# Nanobody swaps against a response regulator receiver domain

Our target is a response regulator receiver domain-containing protein from Rhodospirillales bacterium URHD0017.

Here is its sequence: MTGTRVLVVEDESLLAETLCDLMRDGGCEPVGPAATVAEALRLIEQGGIDVALLDIRLKQETSFAVAYALRQRGIPWLFLTSYAQHQLPDDLGDALLVEKPFSPPALIETVRRLAEGLPCQSSVASRT

And here is the starting nanobody, numbered sequentially along its chain: EVQLVESGGGLVQPGGSLRLSCAASGFLLMYFPMSWVRQAPGKGLEWVSYINSDDGSTNYADSVKGRFTISRDNSKNTLYLQMNSLRAEDTASYYCARVNYLNGRYSVWGQGTLVTVSS

Predicted starting complex, target first:
């Protein structure tokens, strides 16, 4: 059975594999994981991604370039973050944020709602 | 590369204690519900204990309640079963298992560790 295809962008290999397993548990099909912006962009170019999970911080870069590429293609995404502060570029200020550690059932539901174009809310309160 | 490896089993007298360990690799244990399951010689599988990923709540089979404690140490990516006041009927191979939070099935099993309670 083919489920929602979820791109996972995360540089920490243990967390990346965990996210993929959680997506499988939720009936989704993980794509990647990708540890770098370059790898993620290559996977996006190949097509077939319904939604993405982006850790904001990768080893020596942020995942913002990936978010822009996804937006250009109309692919929804959420950001995973370890802090509650708003460090997003202005034109990504409305992006959905999920704080680590996260609730697996809540994360899966958010992914499914994003893929279906349904309303979602961040797990981290906005400052504005 | 997802793996669960149990250890800490052995021979113990009735009334004794053992602590079983289950080392997880290839995934972060904190994000999955986990169970201990046992199989006595010649018998079927019996659920022993469960720990939830979300709130860390625990649950126990009536046969072990008050004697066994499930716990985990996320910094070591390890699940534990503290077994006190052991009885002969606790003799079994003990397995840790990763639970699929959506359907309750066991997605990953360890190889088991044998506990023998005998005088």
């Amino acid at each position: 059975m083919t489920g929602t295809r979820v791109l996972v962008v995360e540089d920490e290999s243990l967390l990346a594999e965990t996210l993929c397993d959680l997506m499988r548990d939720g009936g989704c099909e993980p794509v990647g994981p990708a540890a770098t912006v370059a790898e993620a962009l290559r996977l996006i170019e190949q097509g077939g991604i319904d939604v993405a999970l982006l850790d904001i911080r990768l080893k020596q870069e942020t995942s913002f370039a990936v978010a822009y590429a996804l937006r250009q293609r109309g692919i929804p995404w959420l950001f995973l973050t370890s802090y509650a502060q708003h460090q997003l570029p202005d034109d990504l200020g409305d992006a959905l944020l999920v704080e680590k550690p996260f609730s697996p059932p809540a994360l899966i539901e958010t992914v499914r709602r994003l893929a279906e174009g349904l309303p979602c809310q961040s797990s981290v309160a906005s400052r504005t | 590369e997802v793996q669960l490896v149990e250890s800490g089993g052995g021979l113990v007298q009735p009334g004794g204690s053992l602590r079983l360990s289950c080392a997880a690799s290839g995934f972060l244990l904190m994000y999955f519900p986990m169970s201990w399951v046992r199989q006595a010689p010649g018998k079927g599988l019996e659920w022993v204990s469960y720990i939830n990923s979300d709130d860390g709540s625990t649950n126990y089979a009536d046969s072990v309640k008050g004697r066994f404690t499930i716990s985990r140490d996320n910094s070591k990516n390890t699940l534990y079963l503290q077994m006190n006041s052991l009885r002969a009927e606790d003799t079994a191979s003990y397995y840790c298992a990763r639970v699929n939070y959506l359907n309750g099935r066991y997605s990953v099993w360890g190889q088991g560790t044998l506990v023998t309670v005998s005088s």

Every structure and every change in binding that follows is a prediction, with nothing measured.

## F27Y and N100S

Think of F27Y with N100S as a predicted upgrade to binding. In CDR1, tyrosine 27 only grazes the target's L14, T18 and D21, as phenylalanine did. In CDR3, serine 100 keeps asparagine's hydrogen bond to the target's D25 without packing against it, and the binder's Y101 and L102 gain backbone hydrogen bonds to that aspartate. Perhaps the smaller side chain lets the loop settle, but we can't credit either swap alone. This mutant becomes the current lead.

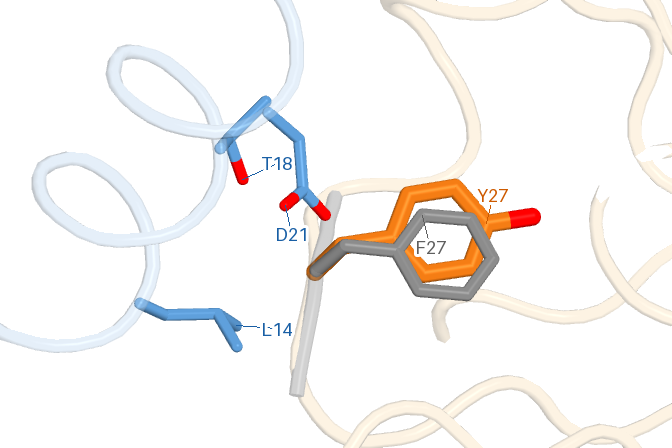
F27Y beside the target's L14, T18 and D21, with the old side chain gray, the new one orange and target residues blue. Throughout, dashed lines are the polar contacts of just the one model drawn; only those that persist from model to model count as bonds in the text.

## L28S

Under L28S, predicted affinity moves sharply downward. This CDR1 leucine lies against the target's L14, L15 and T18. Serine keeps the backbone hydrogen bond to T18 but no longer reaches L15, and CDR3 loses some hydrogen bonding to the target's D25. A small polar group is probably poor cover for those leucines. We keep L28.

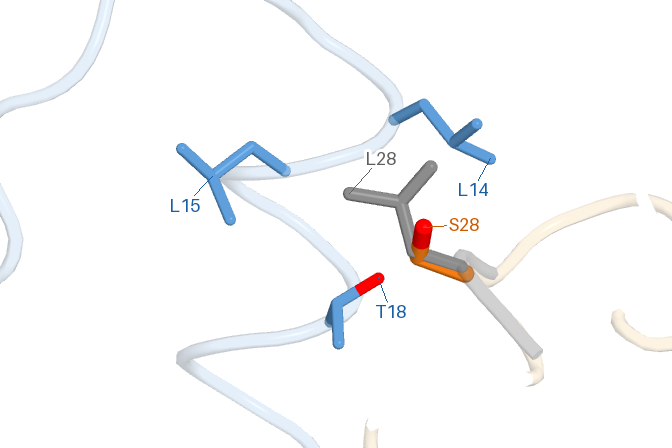
L28S with the target's L14, L15 and T18.

## S53N

Scoring S53N suggests poorer binding to the target. Serine and asparagine both just brush the target's P104 from CDR2, while the binder's neighboring D54 stops packing on the target's S103. The larger side chain may nudge the loop, though the contacts explain little. Serine stays.

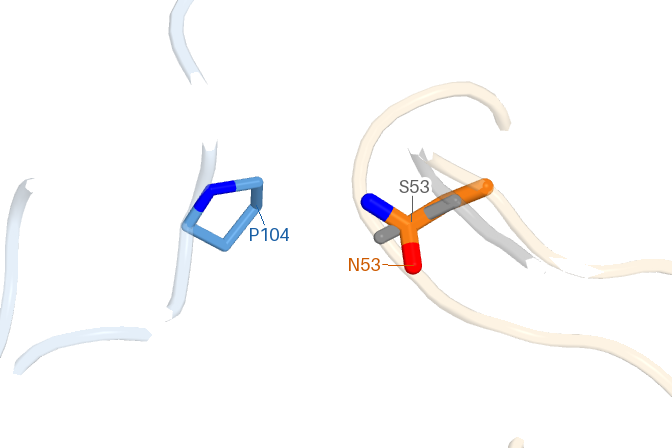
S53N near the target's P104.

## L28V and D54F

Next come L28V and D54F, and predicted binding holds about level. Valine 28 remains hydrophobic but falls short of the target's L15. In CDR2, phenylalanine 54 trades aspartate's hydrogen bond to the target's S103 for packing along P101 through P104. A gain may be offsetting a loss, or both swaps may matter little. We carry neither forward.

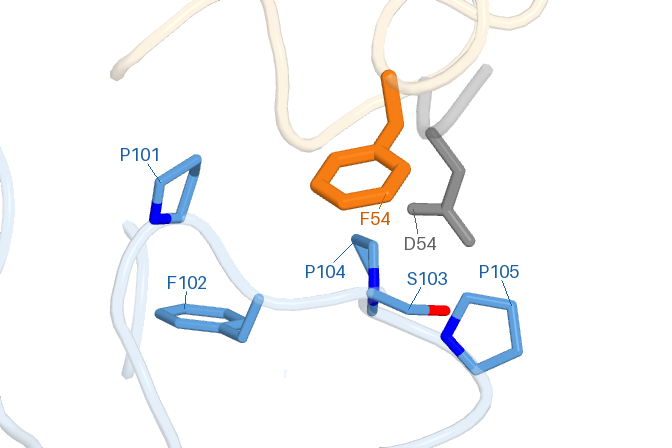
D54F alongside the target's P101 through P105.

## L28T

Think of L28T as a large predicted downgrade to binding. Threonine adds a hydrogen bond to the target's T18, yet gives up leucine's packing on L14 and L15. The binder's S100 also loses its bond to the target's D25. As with serine, polarity appears to be a poor substitute for hydrophobic cover, so leucine remains.

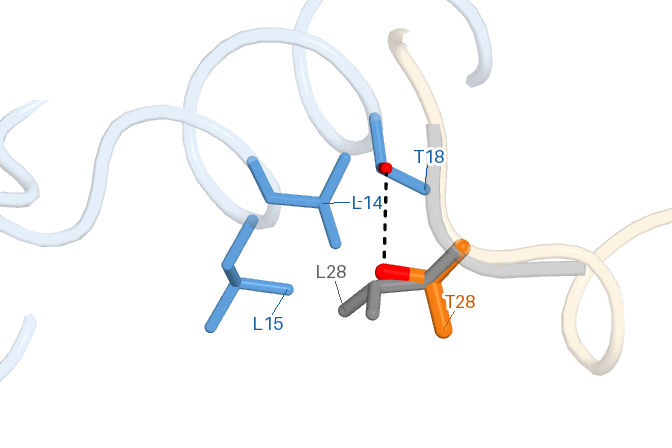
L28T with the target's L14, L15 and T18.

## Y27P, V99T and S100T

Under Y27P, V99T and S100T, expected affinity moves far downward. Proline 27 actually packs more closely than tyrosine, against the target's E17, T18 and D21. Threonine 99 hardly meets the target's D25, like valine before it, and threonine 100 replaces serine's hydrogen bond there with packing. The binder's Y101 loses its backbone bond to D25, and its M30 leaves the target's P101. Both loops may be disturbed, and we can't single out a culprit. The current lead stands.

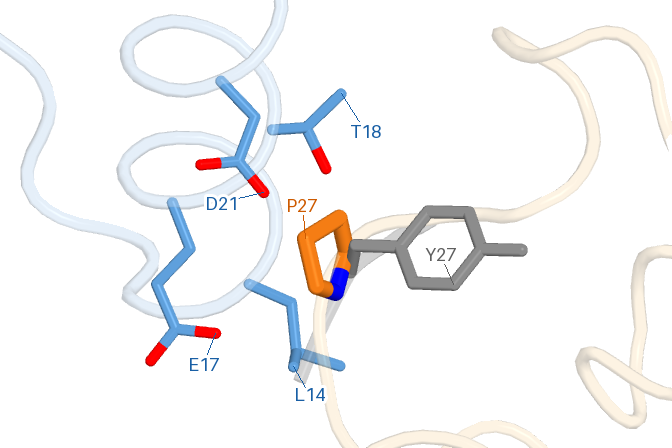
Y27P beside the target's L14, E17, T18 and D21.

## L102Y

Scoring L102Y suggests weaker binding. This CDR3 leucine rests on the target's D25 and forms a backbone-to-backbone hydrogen bond with it. Tyrosine extends the packing to the target's G26, but that bond goes, as does the packing of the binder's Y101 on D25. The ring may be awkward to fit here, and we leave it behind.

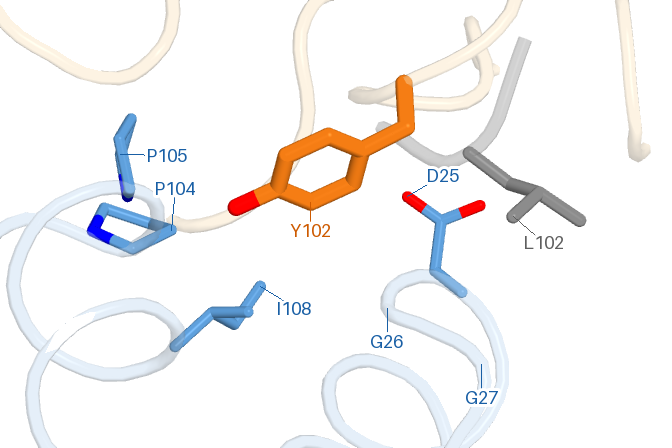
L102Y with the target's D25, G26, G27, P104, P105 and I108.

## F32Y

With F32Y, the prediction is that binding improves. This CDR1 phenylalanine already packs on the target's D21 and L22. Tyrosine keeps that packing, extends it to D25, and hydrogen-bonds to both D25 and the backbone of D21 and L22. Some contacts fade elsewhere, including the backbone bond from the binder's L102, but the hydroxyl seems to more than compensate. Notice that we add a polar group while keeping the ring. This is now the current lead.

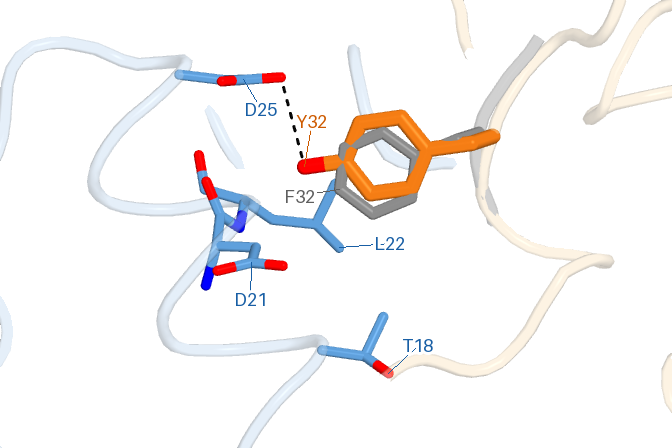
F32Y among the target's T18, D21, L22 and D25.

## Y27L and Y101H

Think of Y27L with Y101H as a major downgrade to modelled binding. Position 27 stays at the fringe of the target. In CDR3, tyrosine 101 spans the target's L22, D25, P104, P105 and I108, whereas histidine keeps only the prolines and the backbone bond to D25. The binder's Y32 also rearranges its hydrogen bonds, losing the one to D25. I suspect the smaller, more polar ring, though these swaps aren't separated. Neither is kept.

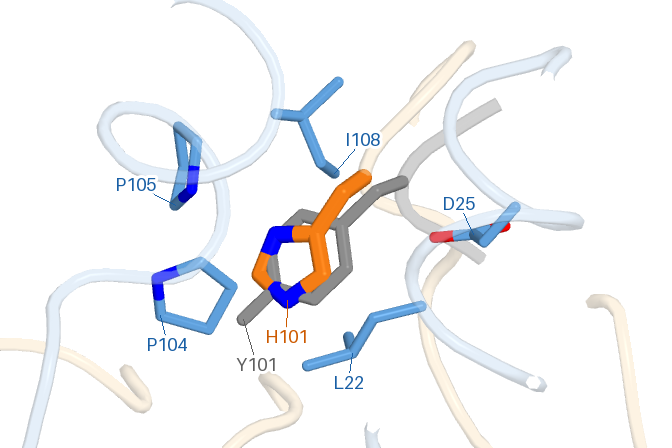
Y101H facing the target's L22, D25, P104, P105 and I108.

## N52D, D54V and L102K

Under N52D, D54V and L102K, computed affinity moves upward. Position 52 in CDR2 has no steady contact before or after. Position 54 only skims the target around P104, as aspartate or valine, and lysine 102 packs on the target's D25 as leucine did. A positive charge could suit that acidic neighbor, but no salt bridge appears, and the contacts don't explain the gain. All three swaps enter the current lead.

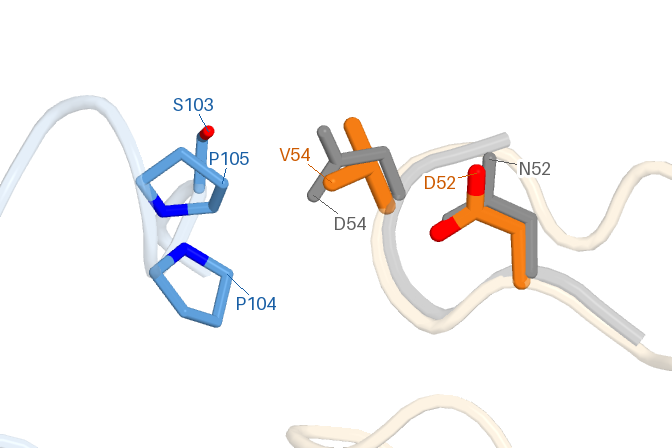
D54V and N52D with the target's S103, P104 and P105.

## V54L and S100R

Scoring V54L with S100R suggests much poorer binding. Leucine 54 reaches further than valine, packing on the target's F102, S103 and P104. Arginine 100, like the serine it replaces, scarcely touches the target's D25 and forms no salt bridge. Meanwhile, the binder's Y101 loses the target's I108. Extra bulk at either position might shift the fit, so more contact needn't help. We keep neither swap.

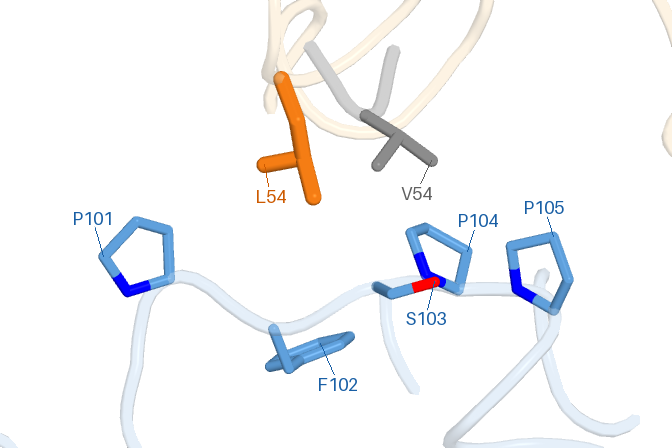
V54L alongside the target's P101 through P105.

## Y101F

For Y101F, predicted binding essentially holds. Phenylalanine reproduces tyrosine's packing on the target's L22, D25, P104, P105 and I108, along with the backbone hydrogen bond to D25. So the ring seems to do the work here, and the hydroxyl looks dispensable. With no clear gain, the current lead keeps tyrosine.

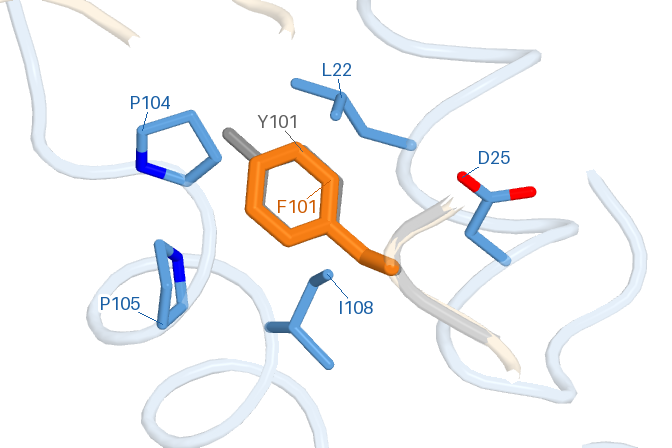
Y101F facing the target's L22, D25, P104, P105 and I108.

## R98Y

Think of R98Y as a severe predicted downgrade to binding. This CDR3 arginine forms a salt bridge with the target's D21, which neutral tyrosine cannot do. The mutant has no reliable modelled arrangement on the target, so we can't describe new contacts. The charge pair plausibly anchors the binder, and arginine stays.

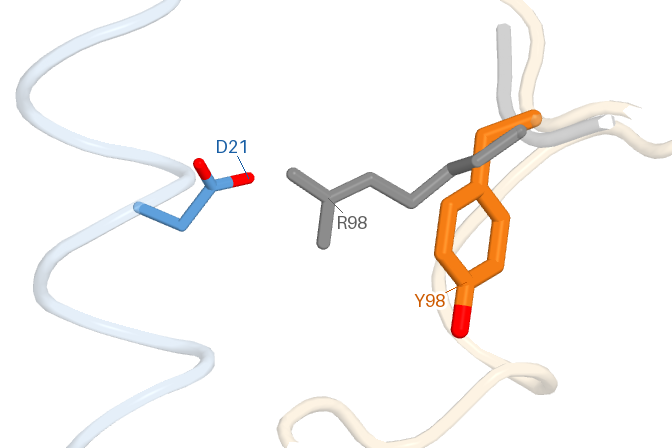
R98Y with the target's D21.

## Y32F and Y101E

Under Y32F and Y101E, predicted affinity drops steeply. Phenylalanine 32 still packs on the target's D21 and L22 but forfeits tyrosine's hydrogen bonds, undoing an earlier gain. Glutamate 101 retains only packing on the target's P105 and the backbone bond to D25. It also brings negative charge to a largely hydrophobic patch beside an aspartate. Both swaps probably cost something, and both are dropped.

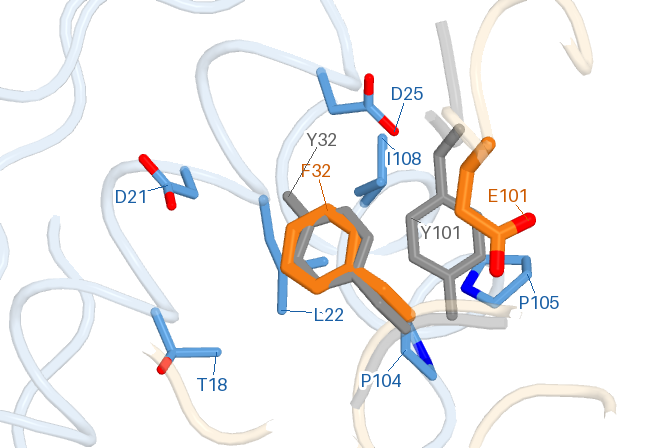
Y32F and Y101E with the target's T18, D21, L22, D25, P104, P105 and I108.

## Y27H, L28S and Y31D

Scoring Y27H, L28S and Y31D together suggests far weaker binding. In the current lead, these CDR1 residues cover a broad surface: Y27 rests on the target's T18, L28 on L14 and L15, and Y31 on T18, P101, F102 and P104. The more polar mutant can't be placed with confidence. Lost hydrophobic packing is a reasonable guess, but L28S was already costly alone, so we learn little about its companions. The current lead is unchanged.

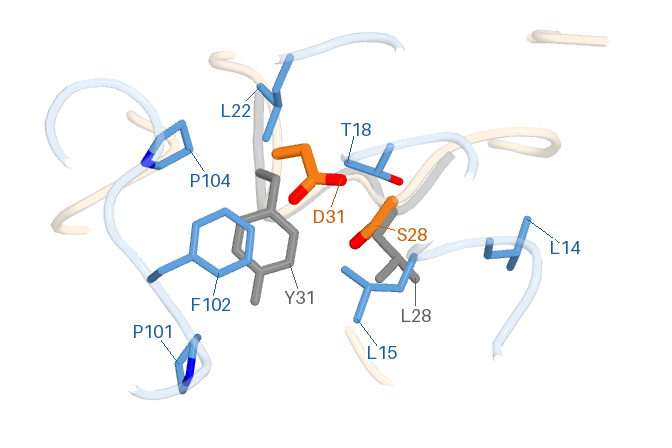
Y31D and L28S, laid onto the earlier design's pose, with the target's L14, L15, T18, L22, P101, F102 and P104.

## Y101R and K102Y

Now take Y101R with K102Y: modelled binding worsens greatly. Arginine 101 keeps the backbone bond to the target's D25 and touches P104 and P105, but loses tyrosine's hold on L22 and I108, as histidine and glutamate did. Tyrosine 102 packs on D25 just as lysine does. Since tyrosine at 102 also fared poorly earlier, either swap could contribute. We take neither.

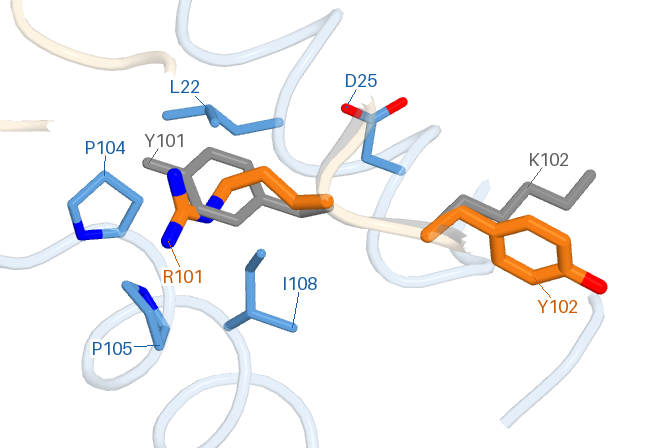
Y101R and K102Y with the target's L22, D25, P104, P105 and I108.

## Y27D and S100Y

Think of Y27D with S100Y as a large downgrade to expected binding. Beforehand, tyrosine 27 packs on the target's T18, and serine 100 just brushes D25. Afterward, there is no trustworthy pose to inspect. Aspartate might be repelled by the target's E17 and D21, or tyrosine might crowd CDR3, but both ideas are conjecture. The current lead stands.

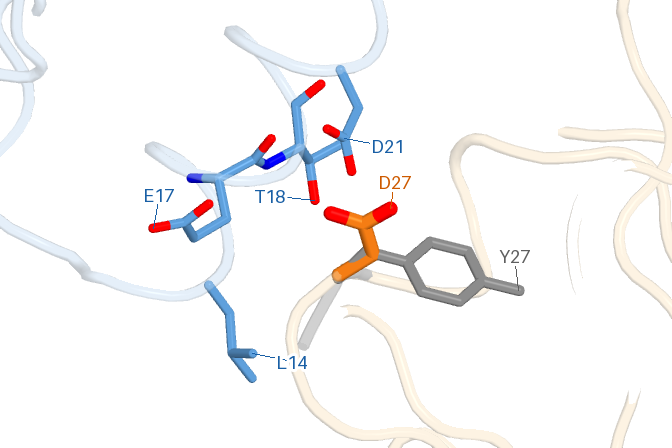
Y27D with the target's L14, E17, T18 and D21.

## Y31I

Under Y31I, predicted affinity moves downward. Isoleucine keeps tyrosine's contacts with the target's T18 and P104 and picks up L22, but it lets go of P101 and F102. The binder's M30 loses P101 as well. Being hydrophobic apparently isn't enough, and the ring's reach toward that target loop seems to matter. We keep tyrosine.

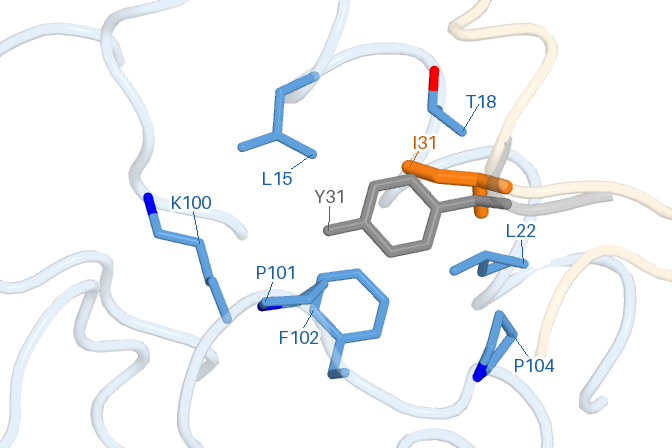
Y31I among the target's L15, T18, L22, K100, P101, F102 and P104.

## The resulting design

The best design overall carries F27Y, F32Y, N52D, D54V, N100S and L102K. It is predicted to bind far better than the start, with a confidently modelled interface.

Here is its sequence: EVQLVESGGGLVQPGGSLRLSCAASGYLLMYYPMSWVRQAPGKGLEWVSYIDSVDGSTNYADSVKGRFTISRDNSKNTLYLQMNSLRAEDTASYYCARVSYKNGRYSVWGQGTLVTVSS

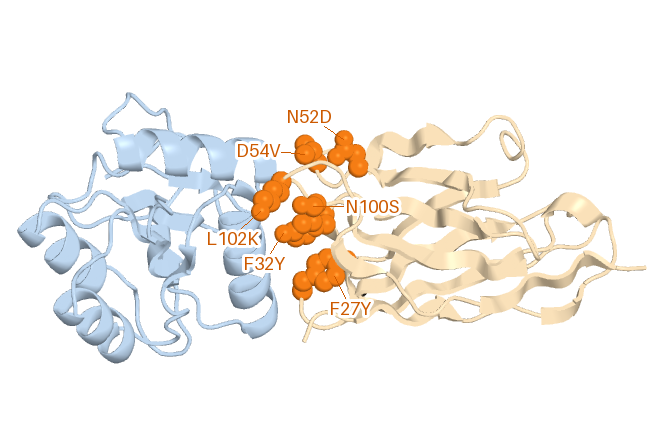
The whole final complex, with the target pale blue, the binder pale orange and side chains that differ from the start as orange spheres.

## What this target wants

The predictions favor hydrophobic cover with well-placed polar partners, supplied mainly by CDR1 and CDR3. For cover, they favor leucine at binder position 28 over the target's L14 and L15, and tyrosine at 31 reaching the target's P101, F102 and P104, with the binder's M30 alongside. Binder position 101 does best with tyrosine or phenylalanine, spanning the target's L22, P104, P105 and I108.

For the target's acidic D21 and D25, they favor arginine at binder position 98 for a salt bridge, and tyrosine at 32 for packing plus hydrogen bonds. The binder's Y27, D52, V54, S100 and K102 are also favored, though only as members of the combinations that introduced them.

They argue against small polar residues at binder position 28, asparagine at 53, tyrosine at 98 or 102, and giving up the ring at 31. With less certainty, because other swaps came along, they also discourage histidine or charged residues at 101 and bulky ones at 100.